Engineer: The target is a PTS EIIA type-4 domain-containing protein from Bacillota.

Target sequence: MVGILVTTHGMMAAGVIDSGAMIVGKQIHVEHISLTDTGIENYIQRLTKLLHNMRTDYKELLILCDLKSGTPYNECFRYILQHGCDNEIKLIAGLNLPMYLETVLASRDMSLEDLSLVAEKSGKLNIELLVL

Starting minibinder: STQREKLARGQELVAKVEATGDPHERDDQAFKTHGVVGESLREVEADAEPDEEVMAELRALMERLKPIIAEDPQ

The predicted pose of the binder on its target:
Amino acid sequence: MVGILVTTHGMMAAGVIDSGAMIVGKQIHVEHISLTDTGIENYIQRLTKLLHNMRTDYKELLILCDLKSGTPYNECFRYILQHGCDNEIKLIAGLNLPMYLETVLASRDMSLEDLSLVAEKSGKLNIELLVL
Amino acid sequence: STQREKLARGQELVAKVEATGDPHERDDQAFKTHGVVGESLREVEADAEPDEEVMAELRALMERLKPIIAEDPQ
């Protein structure tokens, strides 16, 4: 089972998880952490502790971030490089609700590599202008 | 070619990062440049006729940025 971390600016992470729970129920392998007005240094300390703890429970992690090159994305990227864990942790930016739903449902039965591709694809495919 | 133009831009941006002396500016530029070069690589990979040499050089540029990204800025 792949563990899931949702990390975003502000309360977006909590909101996506709440919305997801309405559709597919609460997921025990999902954690979240938000960058808040307590600042970047506080965020990094909390992120590092959370990732260390999750790695004791899950061999593989998929991280879903809100914004490419934003602080949550960059610090997760730095963590992966600093700990040499790019085989065990993958990172996706551009989180939306379809990406989250696909990720949590497929994470039980897929490898990290396959899950990462499916999550990215689902996020992209579900952004669509209505054709009348 | 458009693929070689993406490579030339990536080479210029990475060289600029490597020439930046200020640790915080260098760190910030490294993350942004890695994103730009990575996007260029994905666009070349999706081309109808991907240039293998361009792809290899773009990957090498991304590898040059990793030590900079891994450093803790002062």

Analyst: All structures and binding outcomes here are predictions from modelled complexes, not measurements.

Engineer: Is the binder's A70K variant predicted to bind less well than the starting design?

Analyst: Yes, far less well. A70, in binder helix 3, rests against target L81, and its backbone hydrogen-bonds to target Q82. With lysine there is no reliable bound arrangement, so contacts cannot explain the loss. The start remains our reference, the best design so far.

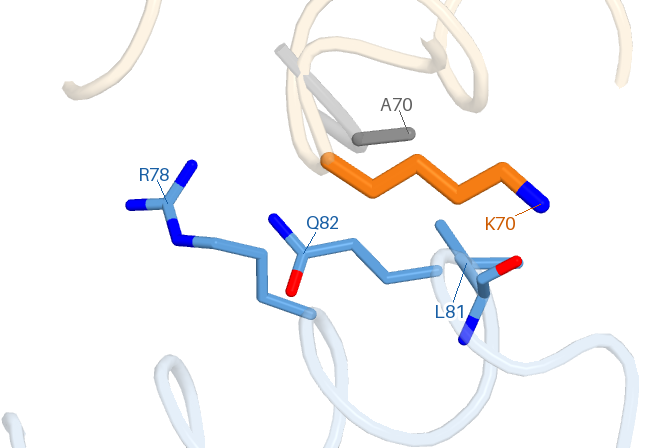
A70K overlaid on the earlier pose, with the old side chain gray, the new one orange, and target R78, L81 and Q82 blue. Throughout, dashed lines are the polar contacts of just the one model drawn; the description keeps to bonds found in a majority of the models.

Engineer: Should D27G/E39Q/E71Y be considered a downgrade from the reference?

Analyst: Yes, a predicted downgrade. In helix 2, glycine removes D27's salt bridge to target R78, and Q39 loses E39's faint contact with target K68. In the binder's tail loop, E71's backbone hydrogen bond to R78 gives way to a glancing contact. A looser hold on that arginine is a plausible cause, though no substitution is isolated.

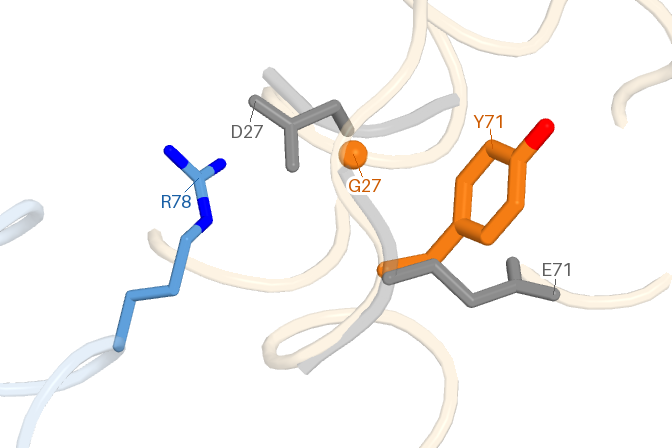
E71Y and D27G beside target R78.

Engineer: Is complex formation favoured or disfavoured by F31Q?

Analyst: Disfavoured, in the prediction. F31 in helix 2 lies against target N74, F77 and R78. Glutamine keeps only N74, adding a hydrogen bond to its backbone. That bond apparently cannot make up for the lost nonpolar packing.

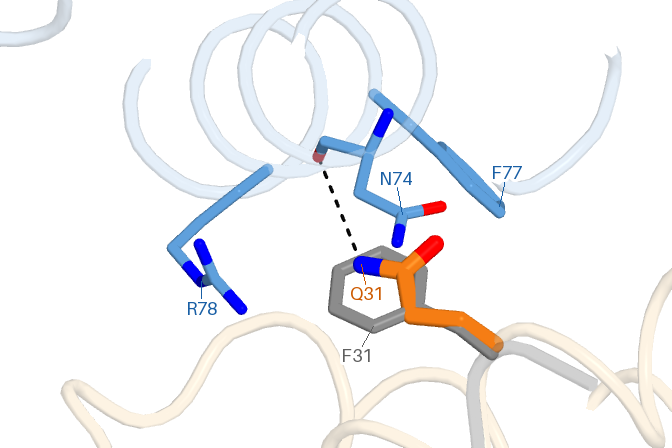
F31Q with target N74, F77 and R78.

Engineer: Does F31Q/H34M/K66W bind less well than the reference?

Analyst: Yes, it is expected to bind far less well. Besides F31, this replaces H34, which meets target F77, and K66 in helix 3, which meets target L81. The new contacts are uncertain. The drop exceeds that of F31Q alone, suggesting that one or both added substitutions also hurt here.

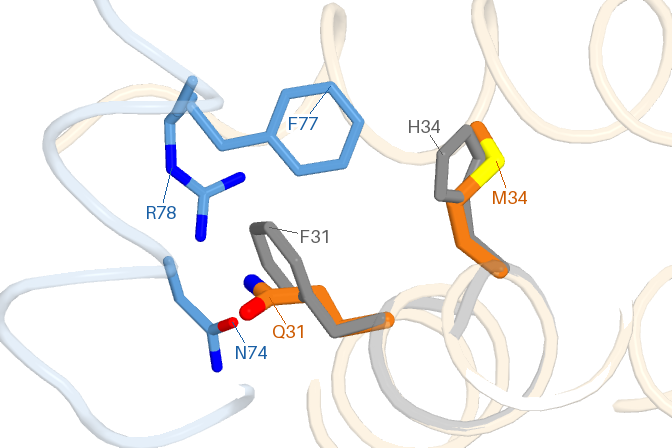
F31Q and H34M overlaid on the earlier pose, near target N74, F77 and R78.

Engineer: Would E45Q count as a downgrade?

Analyst: No, essentially a lateral move in the prediction. Neither glutamate nor glutamine at this helix 2 position makes lasting contact with the target, which probably explains why the charge matters little. The reference stays.

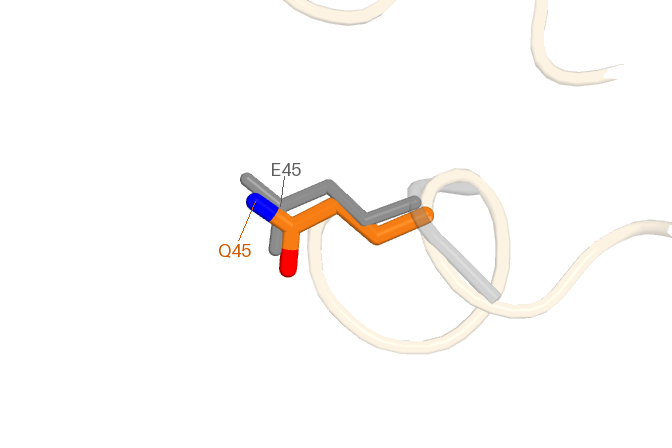
E45Q, with no target residue close enough to draw.

Engineer: Does R42H/E71D/P73H favour or disfavour the complex?

Analyst: It is computed to disfavour it strongly. R42 in helix 2 forms a salt bridge with target E120, while in the tail E71's backbone bonds to target R78 and P73 grazes it. The variant cannot be placed with confidence. Histidine, shorter and mostly neutral, would be a poor partner for E120, but the tail changes may share the blame.

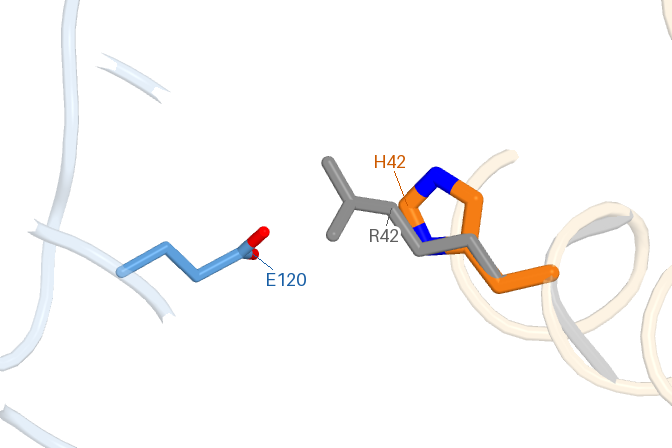
R42H overlaid on the earlier pose, near target E120.

Engineer: Does D72R bind the target less well than the reference?

Analyst: No, it is predicted to bind better. D72 in the tail has no persistent partner, whereas arginine lies against target I44 and R78 and forms a salt bridge with target E75. Its reach and positive charge seem to gain more than is lost by approaching the equally positive R78. D72R is carried forward.

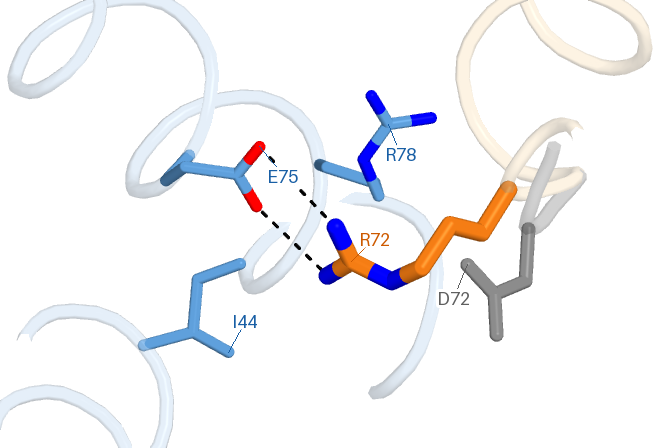
D72R with target I44, E75 and R78.

Engineer: Is I69E a downgrade from this new reference?

Analyst: Yes, a large predicted downgrade. I69 in helix 3 nestles against target F77 and L81, with a backbone hydrogen bond to target R78. Glutamate yields no dependable complex, probably because burying a charge against those nonpolar side chains is costly.

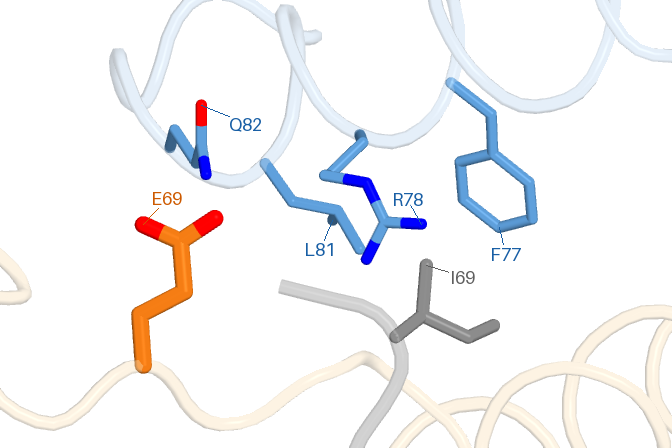
I69E overlaid on the earlier pose, near target F77, R78, L81 and Q82.

Engineer: With R72 present, is complex formation favoured or disfavoured by A70K?

Analyst: Favoured, according to the prediction, and it joins the reference. Lysine keeps alanine's contact with target L81 and the backbone bond to target Q82, and now also packs against Q82. The same substitution fares far worse in the first step, and the backgrounds differ only by D72R. Perhaps R72 secures the arrangement enough for the longer side chain to help.

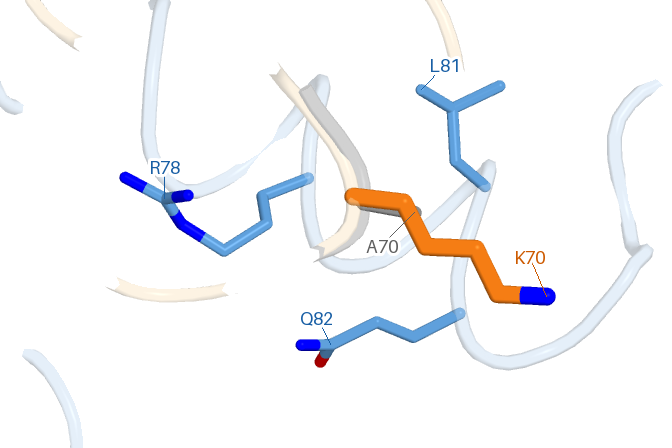
A70K with target R78, L81 and Q82.

Engineer: Does F31I bind less well than the reference?

Analyst: No, predicted binding is about the same. Isoleucine keeps target N74 but trades target F77 and R78 for Y73. Binder K32 gains contact with target S69, while binder G35 loses its backbone hydrogen bond to target K68. These changes seem to cancel, and the reference keeps F31.

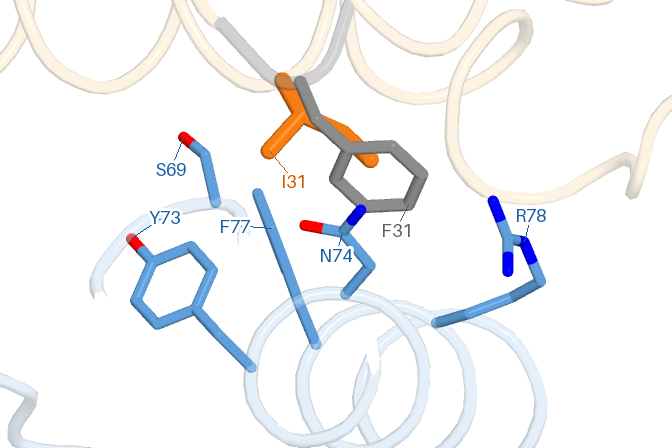
F31I with target S69, Y73, N74, F77 and R78.

Engineer: Should we regard R42F as a downgrade?

Analyst: Yes, a severe one in the prediction. R42 pairs with target E120, despite the positive target K124 nearby. Phenylalanine cannot form that salt bridge, and the variant has no convincing placement. This single substitution suggests that the charge pair matters, consistent with the step containing R42H.

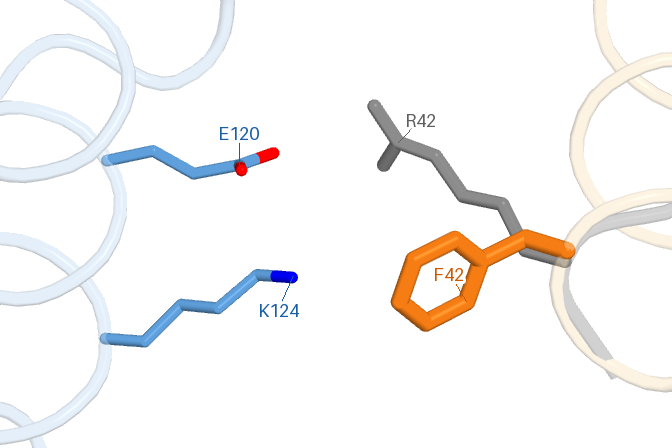
R42F overlaid on the earlier pose, near target E120 and K124.

Engineer: Is the complex favoured or disfavoured by D27W/I69Y/E71G?

Analyst: Heavily disfavoured, as modelled, with no trustworthy arrangement. D27's charge is no longer available to target R78, and a larger ring replaces I69 beside target F77 and L81. E71 only brushes R78 in this reference, so the first two substitutions are likelier causes, though their effects cannot be separated.

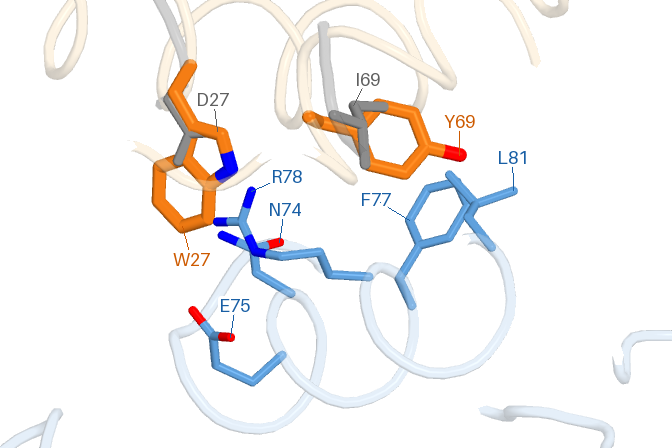
I69Y and D27W overlaid on the earlier pose, near target N74, E75, F77, R78 and L81.

Engineer: Does F31Y bind less well than the reference?

Analyst: Yes, predicted binding is far weaker. Tyrosine adds just a hydroxyl to the ring that sits against target N74, F77 and R78, yet the binder's position becomes uncertain. The site may lack room or a partner for that group. With the glutamine and isoleucine results, this suggests a preference for nonpolar side chains.

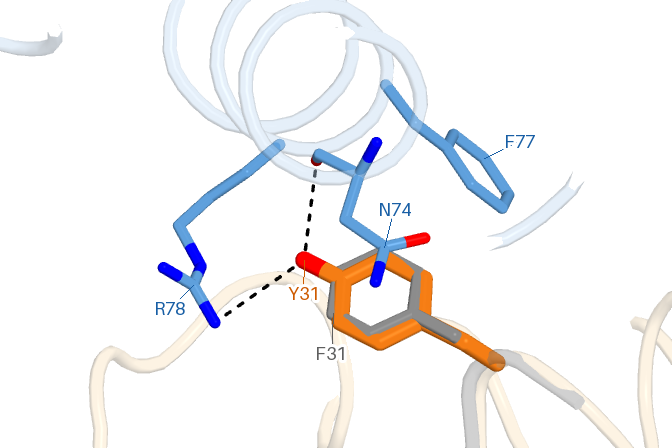
F31Y with target N74, F77 and R78.

Engineer: Would F31I/H34Y/E39Q be a downgrade?

Analyst: No, a predicted upgrade, and all three enter the reference. I31 again meets target Y73 and N74, Y34 takes over histidine's contact with target F77, and position 39 has no stable partner before or after. Binder K32 gains target S69, binder G35 loses its bond to target K68, and binder R42 is no longer close to target K124. Since F31I alone changes little, tyrosine's larger ring against F77 is an appealing explanation, but H34Y is not isolated.

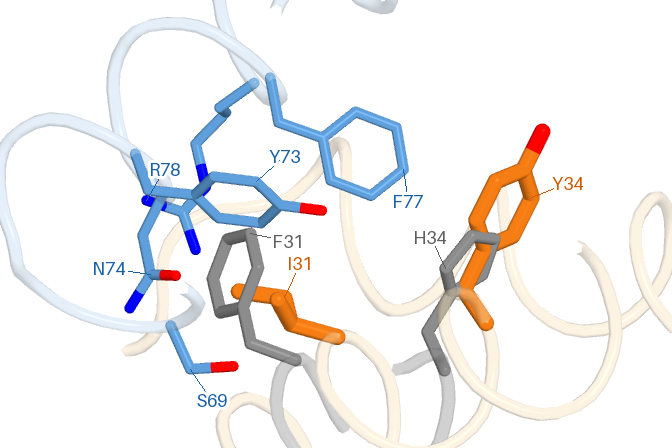
F31I and H34Y with target S69, Y73, N74, F77 and R78.

Engineer: Does K32R favour or disfavour complex formation?

Analyst: Neither; predicted formation is essentially unaffected. Both long, positive side chains reach from helix 2 to S69 in a target loop, and they appear interchangeable. K32 stays.

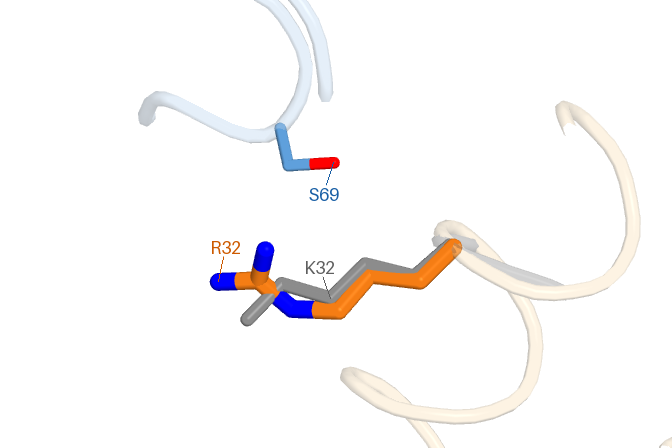
K32R beside target S69.

Engineer: Does I31V/K66Y/K70Q bind less well than the reference?

Analyst: Yes, far less well by prediction. Valine shortens the side chain facing target Y73 and N74, while the other substitutions replace both lysines lying against target L81, one of which also meets target Q82. Without reliable contacts for the variant, the cause remains open.

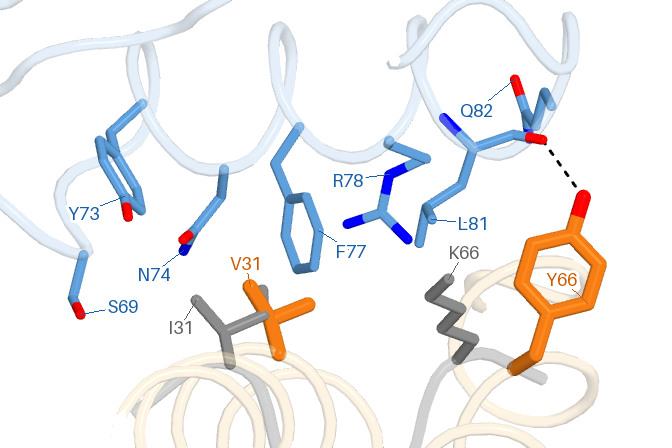
I31V and K66Y with target residues including Y73, N74 and L81.

Engineer: Should K66R/K70P/E71D be considered a downgrade?

Analyst: Yes, a major predicted downgrade. The same two lysines change, along with E71 at the edge of target R78, and no clear binding arrangement emerges. Proline lacks a backbone amide hydrogen and could distort helix 3 where it bonds to target Q82, but it is only one of three suspects.

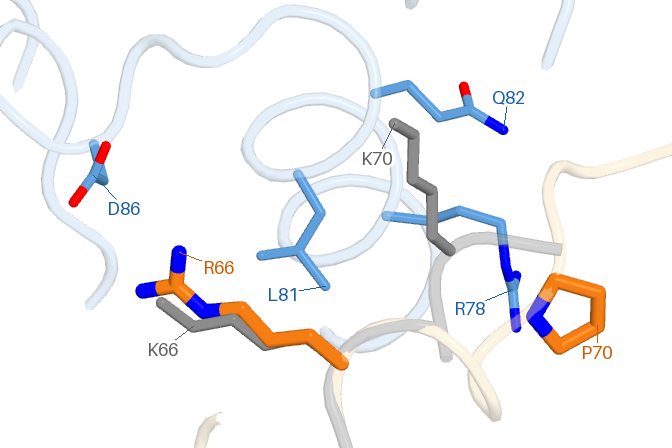
K70P and K66R overlaid on the earlier pose, near target R78, L81, Q82 and D86.

Engineer: Is complex formation favoured or disfavoured by Y34L?

Analyst: Strongly disfavoured, in the prediction. Leucine still touches target F77, but its neighbours rearrange: binder I31 shifts from target Y73 to F77, binder I69 loses F77, and binder K70 stops packing against target Q82. Tyrosine's flat ring may help seat both helices in a way that branched leucine cannot.

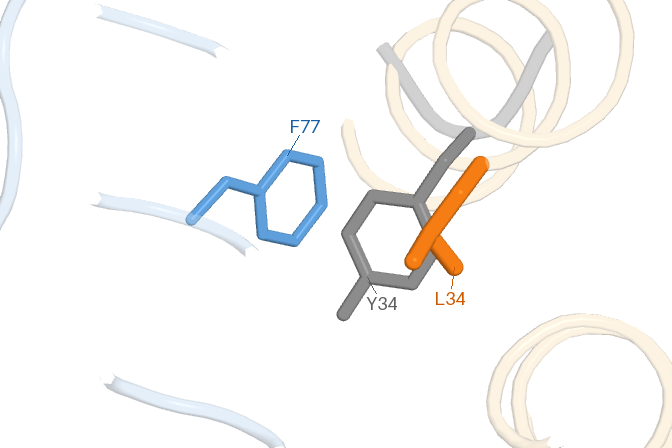
Y34L beside target F77.

Engineer: Does Y34W bind less well than the reference?

Analyst: Yes, it is predicted to bind less well, though the loss is smaller than with leucine. Tryptophan keeps the contact with target F77, which binder I31 now also reaches. No lost contact explains the decline; the bulkier ring may simply fit less comfortably. Y34 stays.

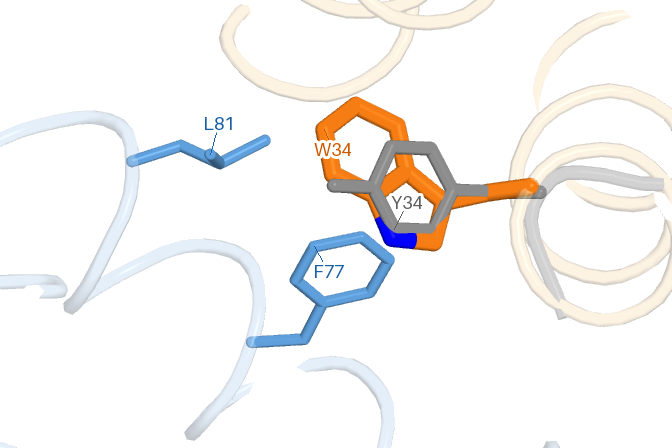
Y34W with target F77 and L81.

Engineer: Which design comes out best overall?

Analyst: The one carrying F31I/H34Y/E39Q/A70K/D72R. It is predicted to bind far better than the start, with a confidently modelled interface.

Final sequence: STQREKLARGQELVAKVEATGDPHERDDQAIKTYGVVGQSLREVEADAEPDEEVMAELRALMERLKPIIKERPQ

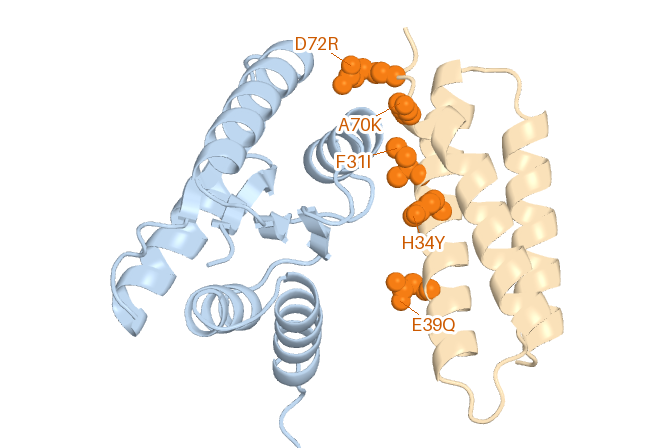
The whole final complex, with the target pale blue, the binder pale orange, and side chains that differ from the start as orange spheres.

Engineer: What does this target want from a binder?

Analyst: The predictions favour nonpolar packing along the target helix bearing Y73, F77 and L81, flanked by salt bridges. On binder helix 2, that means isoleucine or phenylalanine at 31 and an aromatic ring at 34, with tyrosine ahead of tryptophan. Lysine or arginine serves at 32, against target S69. On helix 3, the favoured design has I69 against target F77 and L81, K66 along L81, and K70 against L81 and Q82, although K70 helps only in the background containing R72.

The favoured charge pairs are binder D27 with target R78, binder R42 with target E120, and binder R72 with target E75. The evidence for D27 and K66 is less direct, because they change only alongside other residues.

The predictions argue against polar glutamine or tyrosine at binder position 31, leucine at 34, a negative charge at 69, and giving up the arginine at 42.